The binder covers a mostly hydrophobic helix face on UPF0102 protein VQ03_03715 from Methylobacterium, along with the adjoining strand and a loop tryptophan. Arginines flank this surface at both ends.

Target sequence: MPAPWSSPAAPTMPARPEAARRRLHLARGRRAELLAALALLLKGYRPLAWRVSIGGGEIDLIVRRGDVVAFVEVKARPTLEEASLSIDARKRRLVSRAVRAWIAREPWSAGLTLRADAVFVAPGRWPRHVVSAFELETVR

Starting binder sequence: SKEKEEKWIEKLRKIGPDYDDETIEKILDWIKNDPYVQEFLEFVLKEASDDKELAELAEAGLKIIE

Co-folded model of the target and the binder:
Amino acid sequence: MPAPWSSPAAPTMPARPEAARRRLHLARGRRAELLAALALLLKGYRPLAWRVSIGGGEIDLIVRRGDVVAFVEVKARPTLEEASLSIDARKRRLVSRAVRAWIAREPWSAGLTLRADAVFVAPGRWPRHVVSAFELETVR
Amino acid sequence: SKEKEEKWIEKLRKIGPDYDDETIEKILDWIKNDPYVQEFLEFVLKEASDDKELAELAEAGLKIIE
Repeated sequence: MPAPWSSPAAPTMPARPEAARRRLHLARGRRAELLAALALLLKGYRPLAWRVSIGGGEIDLIVRRGDVVAFVEVKARPTLEEASLSIDARKRRLVSRAVRAWIAREPWSAGLTLRADAVFVAPGRWPRHVVSAFELETVR
Repeated sequence: SKEKEEKWIEKLRKIGPDYDDETIEKILDWIKNDPYVQEFLEFVLKEASDDKELAELAEAGLKIIE
């Protein structure tokens, strides 16, 4: 069975210059996701899935280490200071909704510790991993 | 081989943290024995070929397995 990261993710070809700039931004976002996944892998977190669109939201990366499943938001900005701005309440709700939908699809994870992490990426800097960047609204 | 492992370590230190020896040994064990890690390195090489340092790190890791 293929690993979760082996899914094809090729972007659609842009038709206009504005779309080309958007595609370049997505390519940078993909590099940030790869660097984030690599940085987490070197900490022992195994990538389970990425770019999961579910429940009306999107989760950038899902990883596991032991009894922890972390739902990871990857933020790429020109500096780590800019990337480290807090994740707003709307984004936290969207991620929490996506996590609930993901658990329904992957019930094996319901008995594990579920955590929302962030990885901040900036040029020339190793990714900065923030454990428990916010609380999931599904956790009481 | 030790030579391939040393080359991988050299490339990791160029772009990543300065891990201690115990951590490096764990990562090398994962490269050699964990199919998910091996597939991820292949994916990185395929998807990040325009990033020379990242691609070289992934390629060096895959050469340890050969």

Target residues are marked as such throughout, and all others belong to the binder. In the starting design, helix 3 lays F40 and F43 across the target's helix and strand, Y19 and I27 meet target L42, and D34, E47 and D51 pair with target arginines. All structures and outcomes here are computed rather than measured, so real binding may differ.

## Variant 1: Y36->M

For the Y36->M variant, the predicted strength of binding shrinks. Y36, in helix 3, rests against target A3 and W5, and with methionine the binder cannot be placed reliably. The aromatic ring may help hold the target's N-terminal segment in this arrangement. The starting design stays.

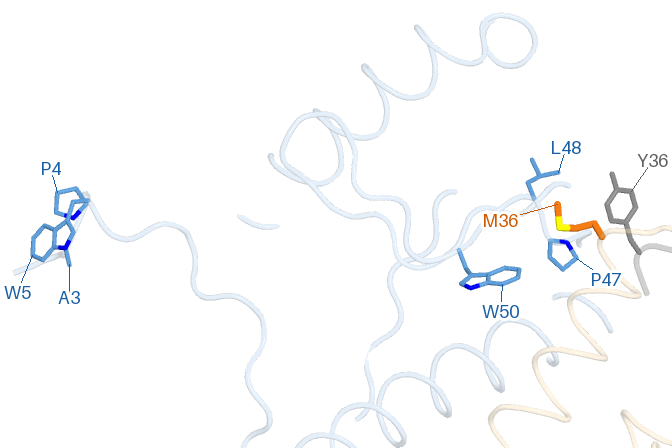
Y36->M near target A3, W5 and P47, with the old side chain gray, the new one orange and target residues blue. Throughout, dashed lines are the polar contacts of just the one model drawn; the text counts only contacts that most of the models share.

## Variant 2: F43->Q/A48->F

Grafting F43->Q/A48->F onto the starting design greatly improves its modelled grip on the target. Loop residue A48 only grazes target L34, whereas phenylalanine lies against target R31, L34 and L35. In helix 3, Q43 keeps the old ring's contacts with target L34 and W50, gives up target W5 and hydrogen-bonds to target R30.

The binder shifts, bringing L12 onto target L42 and W30 onto target L41 and Y45. P17 leaves target W126, and the E47 and D51 salt bridges break. Burying more of the leucine surface plausibly outweighs these losses, though neither edit is tested alone. Both are carried forward.

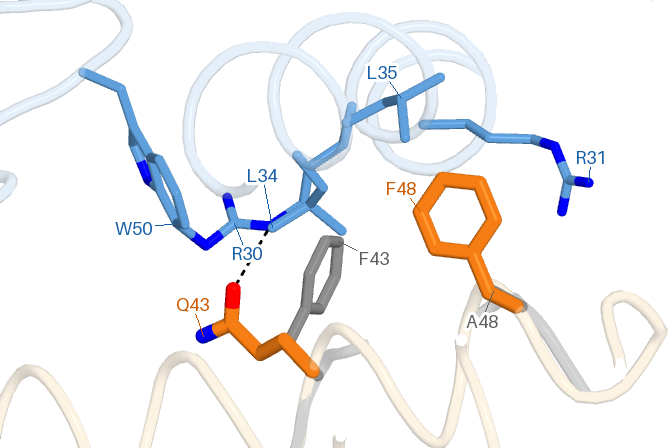
F43->Q/A48->F near target R30, R31, L34, L35 and W50, with the old binder laid onto the new pose.

## Variant 3: D50->P

In a word, the prediction for D50->P is worse, and by a wide margin. Loop residue D50 forms a salt bridge with target R31, while the proline variant has no dependable placement. Proline removes the charge and restricts the backbone, and either could be responsible.

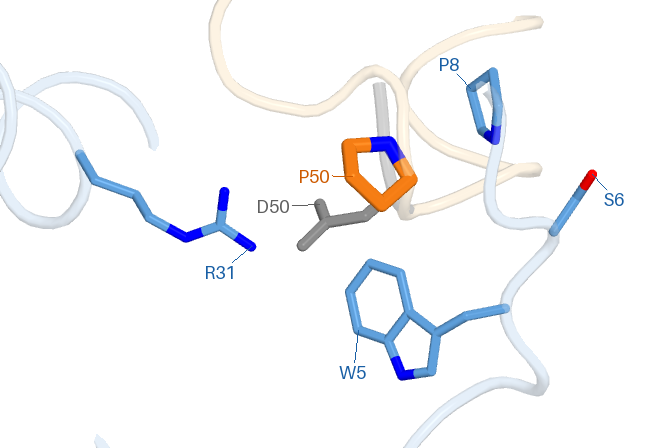
D50->P near target W5 and R31, with the variant laid onto the earlier pose.

## Variant 4: I15->W/Q43->Y

For the I15->W/Q43->Y variant, the expected strength of binding shrinks sharply. Beforehand, I15 in helix 1 touches target W126, and Q43 contacts target R30, L34 and W50. Afterwards, the binder's position is uncertain. Either large ring might crowd its site, but their effects cannot be separated.

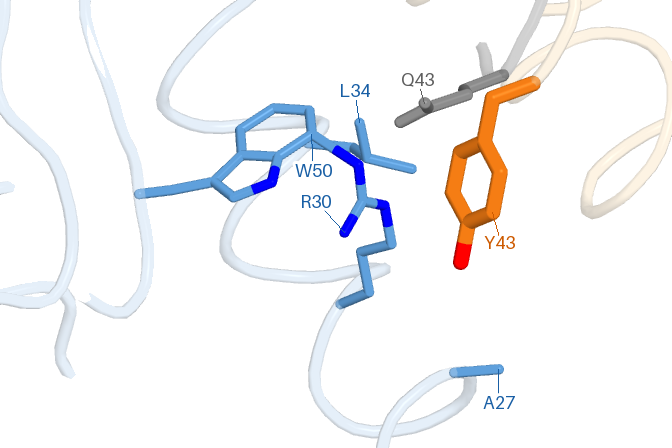
Q43->Y near target R30, L34 and W50, with the variant laid onto the earlier pose.

## Variant 5: W30->D

Grafting W30->D onto the best design so far greatly loosens its predicted grip. From helix 2, W30 spans target L41, G44, Y45 and R46, where the helix turns into the strand. Aspartate holds no lasting contact, despite the nearby arginine. The binder shifts and L54 meets target L35, apparently a poor exchange for the broad indole ring.

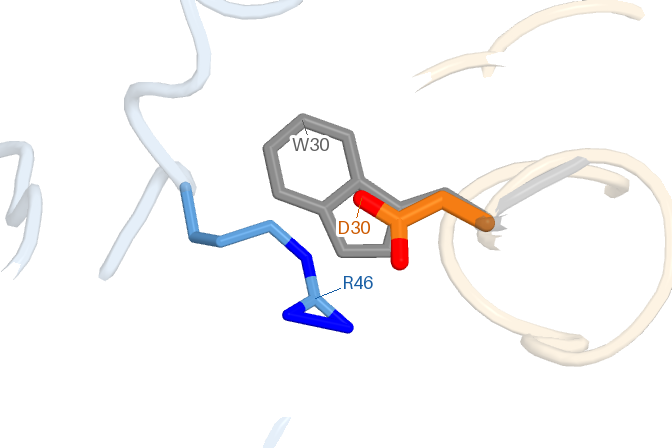
W30->D near target R46, with the old binder laid onto the new pose.

## Variant 6: E47->K

The computed verdict on E47->K is much worse. At this helix 3 position, both residues touch target L34 and make a backbone hydrogen bond with target R31, so those contacts do not explain the drop. The pose does shift, perhaps because a positive charge is unwelcome beside target R30 and R31.

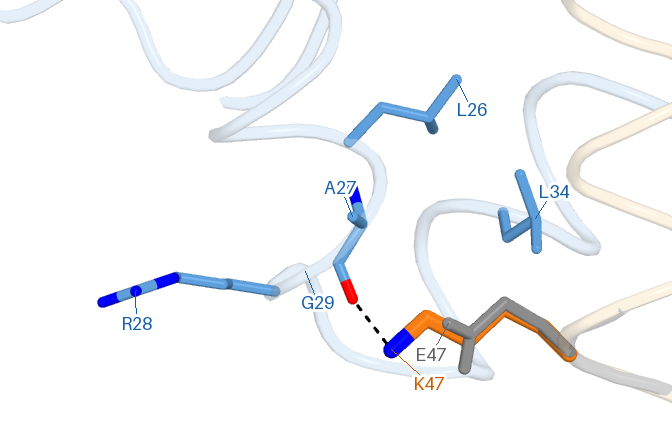
E47->K near target A27, R28 and L34, with the old binder laid onto the new pose.

## Variant 7: Y36->M

For Y36->M, now made alongside Q43 and F48, the predicted strength of binding grows. Here Y36 only skims target P47 and L48, while flexible methionine settles against target P47. As the binder adjusts, I27 reaches target L41, V37 target P47, and E47 target R30.

The same edit hurts the starting design, where tyrosine has target A3 and W5 to lean on, so its value seems to depend on the pose. M36 is carried forward.

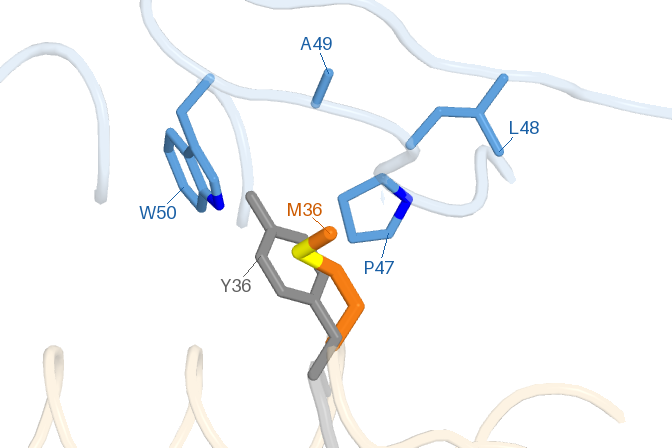
Y36->M beside target P47, L48, A49 and W50.

## Variant 8: D34->S/V37->L

Adding D34->S/V37->L to the best design so far severely loosens its modelled grip. Serine gives up the salt bridge between loop residue D34 and target R46. In helix 3, position 37 trades target P47 for target L41, and the binder adopts a different pose. The lost charge pair and the added bulk may each contribute.

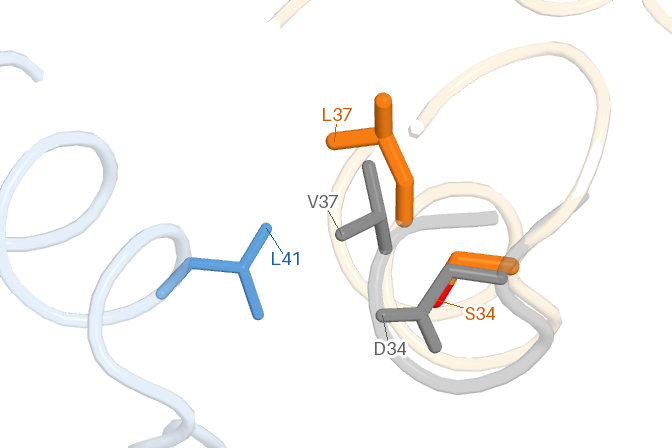
D34->S/V37->L near target L41, with the old binder laid onto the new pose.

## Variant 9: E47->D

Summed up in a word, the prediction for E47->D is worse. Aspartate retains the backbone hydrogen bond with target R31 and the contact with target L34, but no longer lies against target R30. The charge is unchanged, which suggests that the shorter side chain lacks the necessary reach in this design.

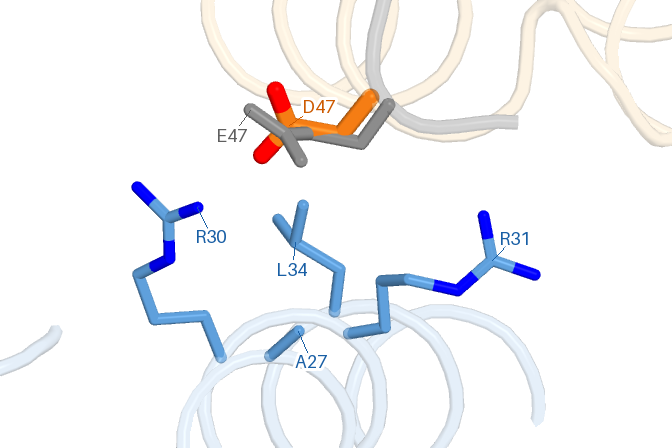
E47->D beside target R30, R31 and L34.

## Variant 10: F40->A

For the F40->A variant, the computed strength of binding falls steeply. F40 projects from helix 3 into the middle of the site, among target L34, A37, L38, L41 and W50. Alanine reaches only target W50. V37 picks up target L41, but the missing ring probably leaves a hydrophobic hollow unfilled.

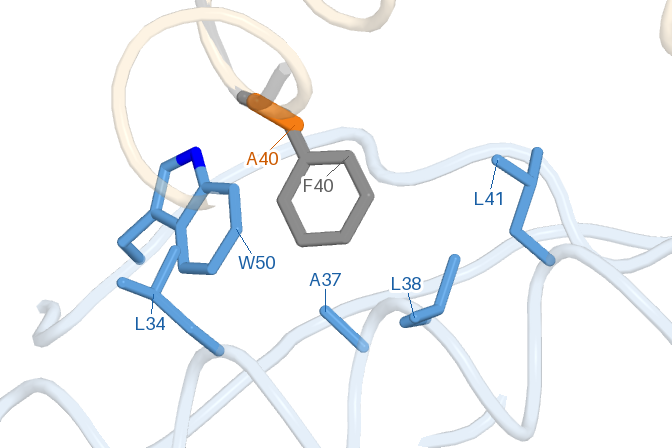
F40->A among target L34, A37, L38, L41 and W50.

## Variant 11: W30->S

Grafting W30->S onto the best design so far greatly weakens its expected hold. Serine still touches target R46 but loses target L41, G44 and Y45, while V37 gains target L41. As with aspartate, a small polar side chain seems unable to cover the target's turn.

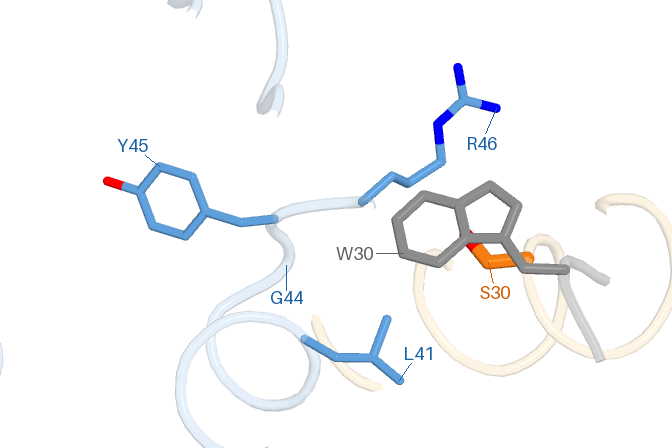
W30->S beside target L41, G44, Y45 and R46.

## Variant 12: I27->W

In short, I27->W is predicted to be far worse. I27, in helix 2, nestles against target L41 and L42. Tryptophan keeps target L42 and hydrogen-bonds to the backbone of target L41, but the binder shifts. L12 loses target L42, W30 loses target Y45, and V37 loses target P47. The larger ring appears to gain one bond at the expense of packing across the interface.

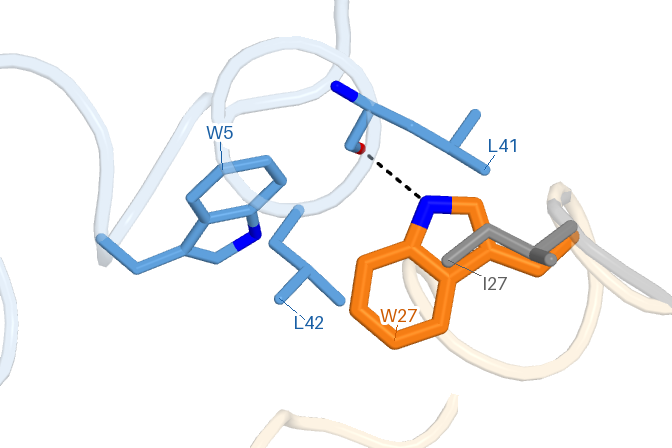
I27->W near target L41 and L42, with the old binder laid onto the new pose.

## Variant 13: Q43->M

For the Q43->M variant, the predicted strength of binding persists at about the same level. Methionine keeps target L34, drops the hydrogen bond to target R30 and adds contact with target W50. Nonpolar packing may offset the lost polar bond, or that bond may matter little. Q43 stays.

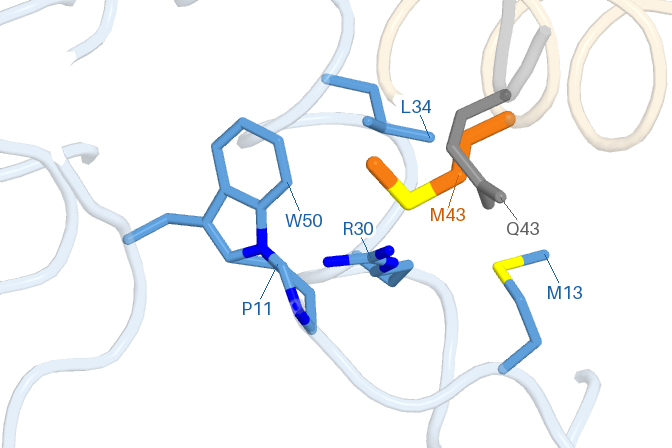
Q43->M near target R30, L34 and W50.

## Variant 14: W30->S/M36->Q

Putting W30->S/M36->Q into the best design so far loosens its computed grip drastically. The edits remove the ring covering the target's turn and put a polar amide where methionine meets target P47. No trustworthy pose emerges. W30->S is very costly alone, so the effect of Q36 remains unclear.

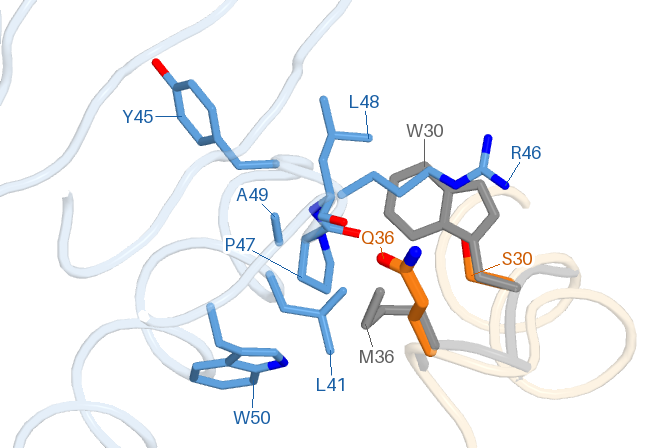
W30->S/M36->Q near target L41, R46 and P47, with the variant laid onto the earlier pose.

## Variant 15: Y19->I

In a word, the modelled outcome of Y19->I is better. This loop position touches target L42 before and after, so the contacts offer no clear reason. A compact aliphatic side chain may simply fit that leucine more snugly than a phenol ring does. I19 is carried forward.

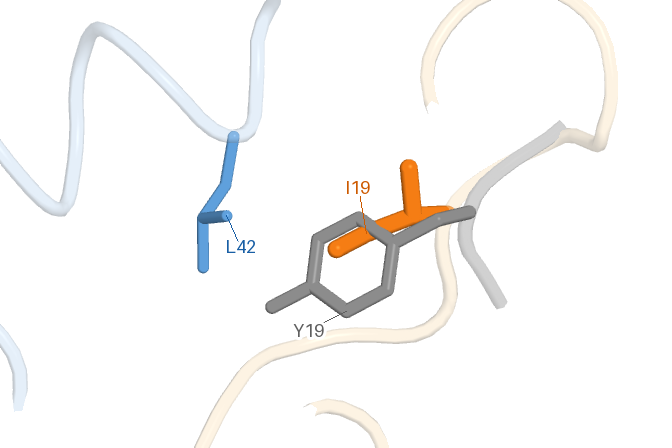
Y19->I beside target L42.

## Variant 16: G16->A

For the G16->A variant, the expected strength of binding holds about steady. Loop residue G16 brushes target L42 and W126, and alanine brushes only the leucine. The extra methyl group seems to bury little at this edge of the site. G16 stays.

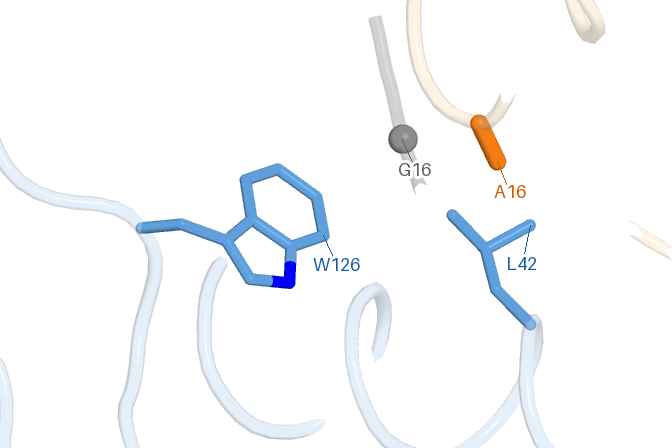
G16->A near target L42 and W126.

## Variant 17: Q43->S/L57->I

Grafting Q43->S/L57->I onto the best design so far leaves its predicted grip essentially unchanged. By this stage Q43 touches just target L34, as does serine. In helix 4, isoleucine loses the faint contact between L57 and target L38. Both positions look tolerant, although opposing effects could cancel. Neither edit is kept.

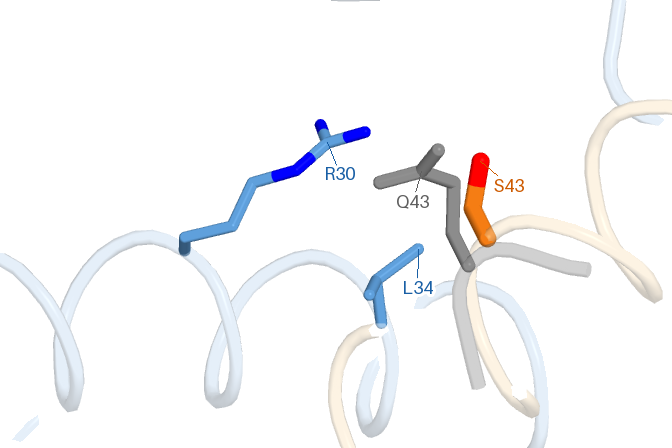
Q43->S near target R30 and L34.

## Variant 18: E47->N

The one-word prediction for E47->N is neutral. Asparagine loses the salt bridge that E47 now makes with target R30, yet still lies against target R30 and L34 and keeps the backbone hydrogen bond with target R31. Taken with the aspartate result, this suggests that touching target R30 matters more than carrying a negative charge. Length alone cannot explain it, since asparagine is as short as aspartate. E47 stays.

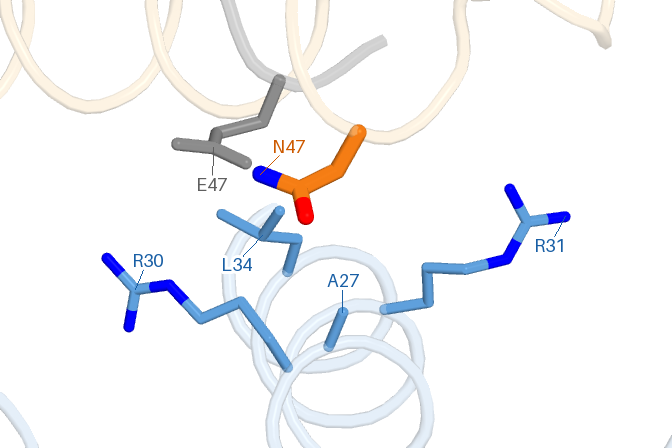
E47->N beside target R30, R31 and L34.

## Variant 19: I19->W/D34->Q

For the I19->W/D34->Q variant, the modelled strength of binding shrinks greatly. The binder sits differently, with position 19 meeting target L35 instead of target L42. Glutamine loses the salt bridge to target R46 and finds no stable partner. Added bulk, lost charge or both could drive the rearrangement, and neither edit is kept.

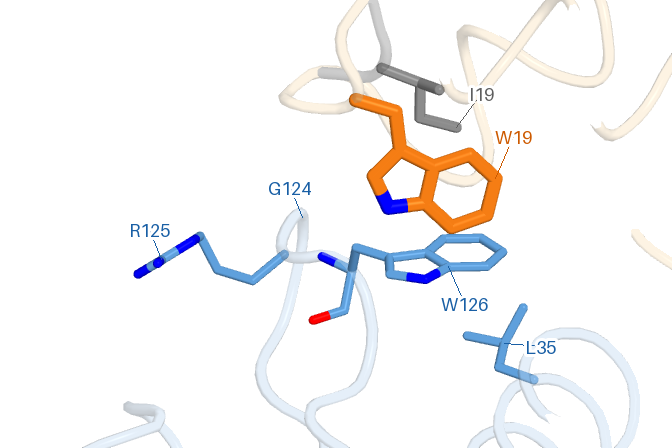
I19->W near target L35 and W126, with the old binder laid onto the new pose.

## The best design and what the target wants

The best design overall is variant 15, which carries Y19->I/Y36->M/F43->Q/A48->F. It is predicted to bind far better than the start, and its interface is modelled with confidence.

Final binder sequence: SKEKEEKWIEKLRKIGPDIDDETIEKILDWIKNDPMVQEFLEQVLKEFSDDKELAELAEAGLKIIE

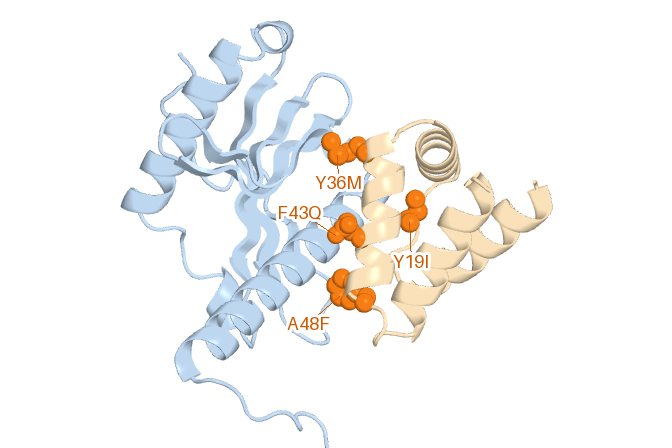
The final complex, with the target pale blue, the binder pale orange and the side chains that differ from the start as orange spheres.

The predictions favor two aromatic anchors, F40 between the target's helix and target W50, and W30 over the turn around target G44. They also favor F48 against target L34 and L35, although its benefit is seen only together with Q43. Around these rings, medium-sized nonpolar side chains do best: isoleucines at 19 and 27 against target L42, and methionine at 36 when the pose lets it meet target P47.

At the edges, the favored design pairs D34 with target R46 and D50 with target R31, though no variant isolates the role of either charge. Position 47 suits glutamate or asparagine in contact with target R30, while position 43 accepts glutamine, methionine and apparently serine.

The predictions argue against shrinking either anchor, placing lysine at 47 or proline at 50, and forcing tryptophan into position 27. Tryptophan at 15 or 19 and tyrosine at 43 are also suspect, but that evidence comes only from paired edits.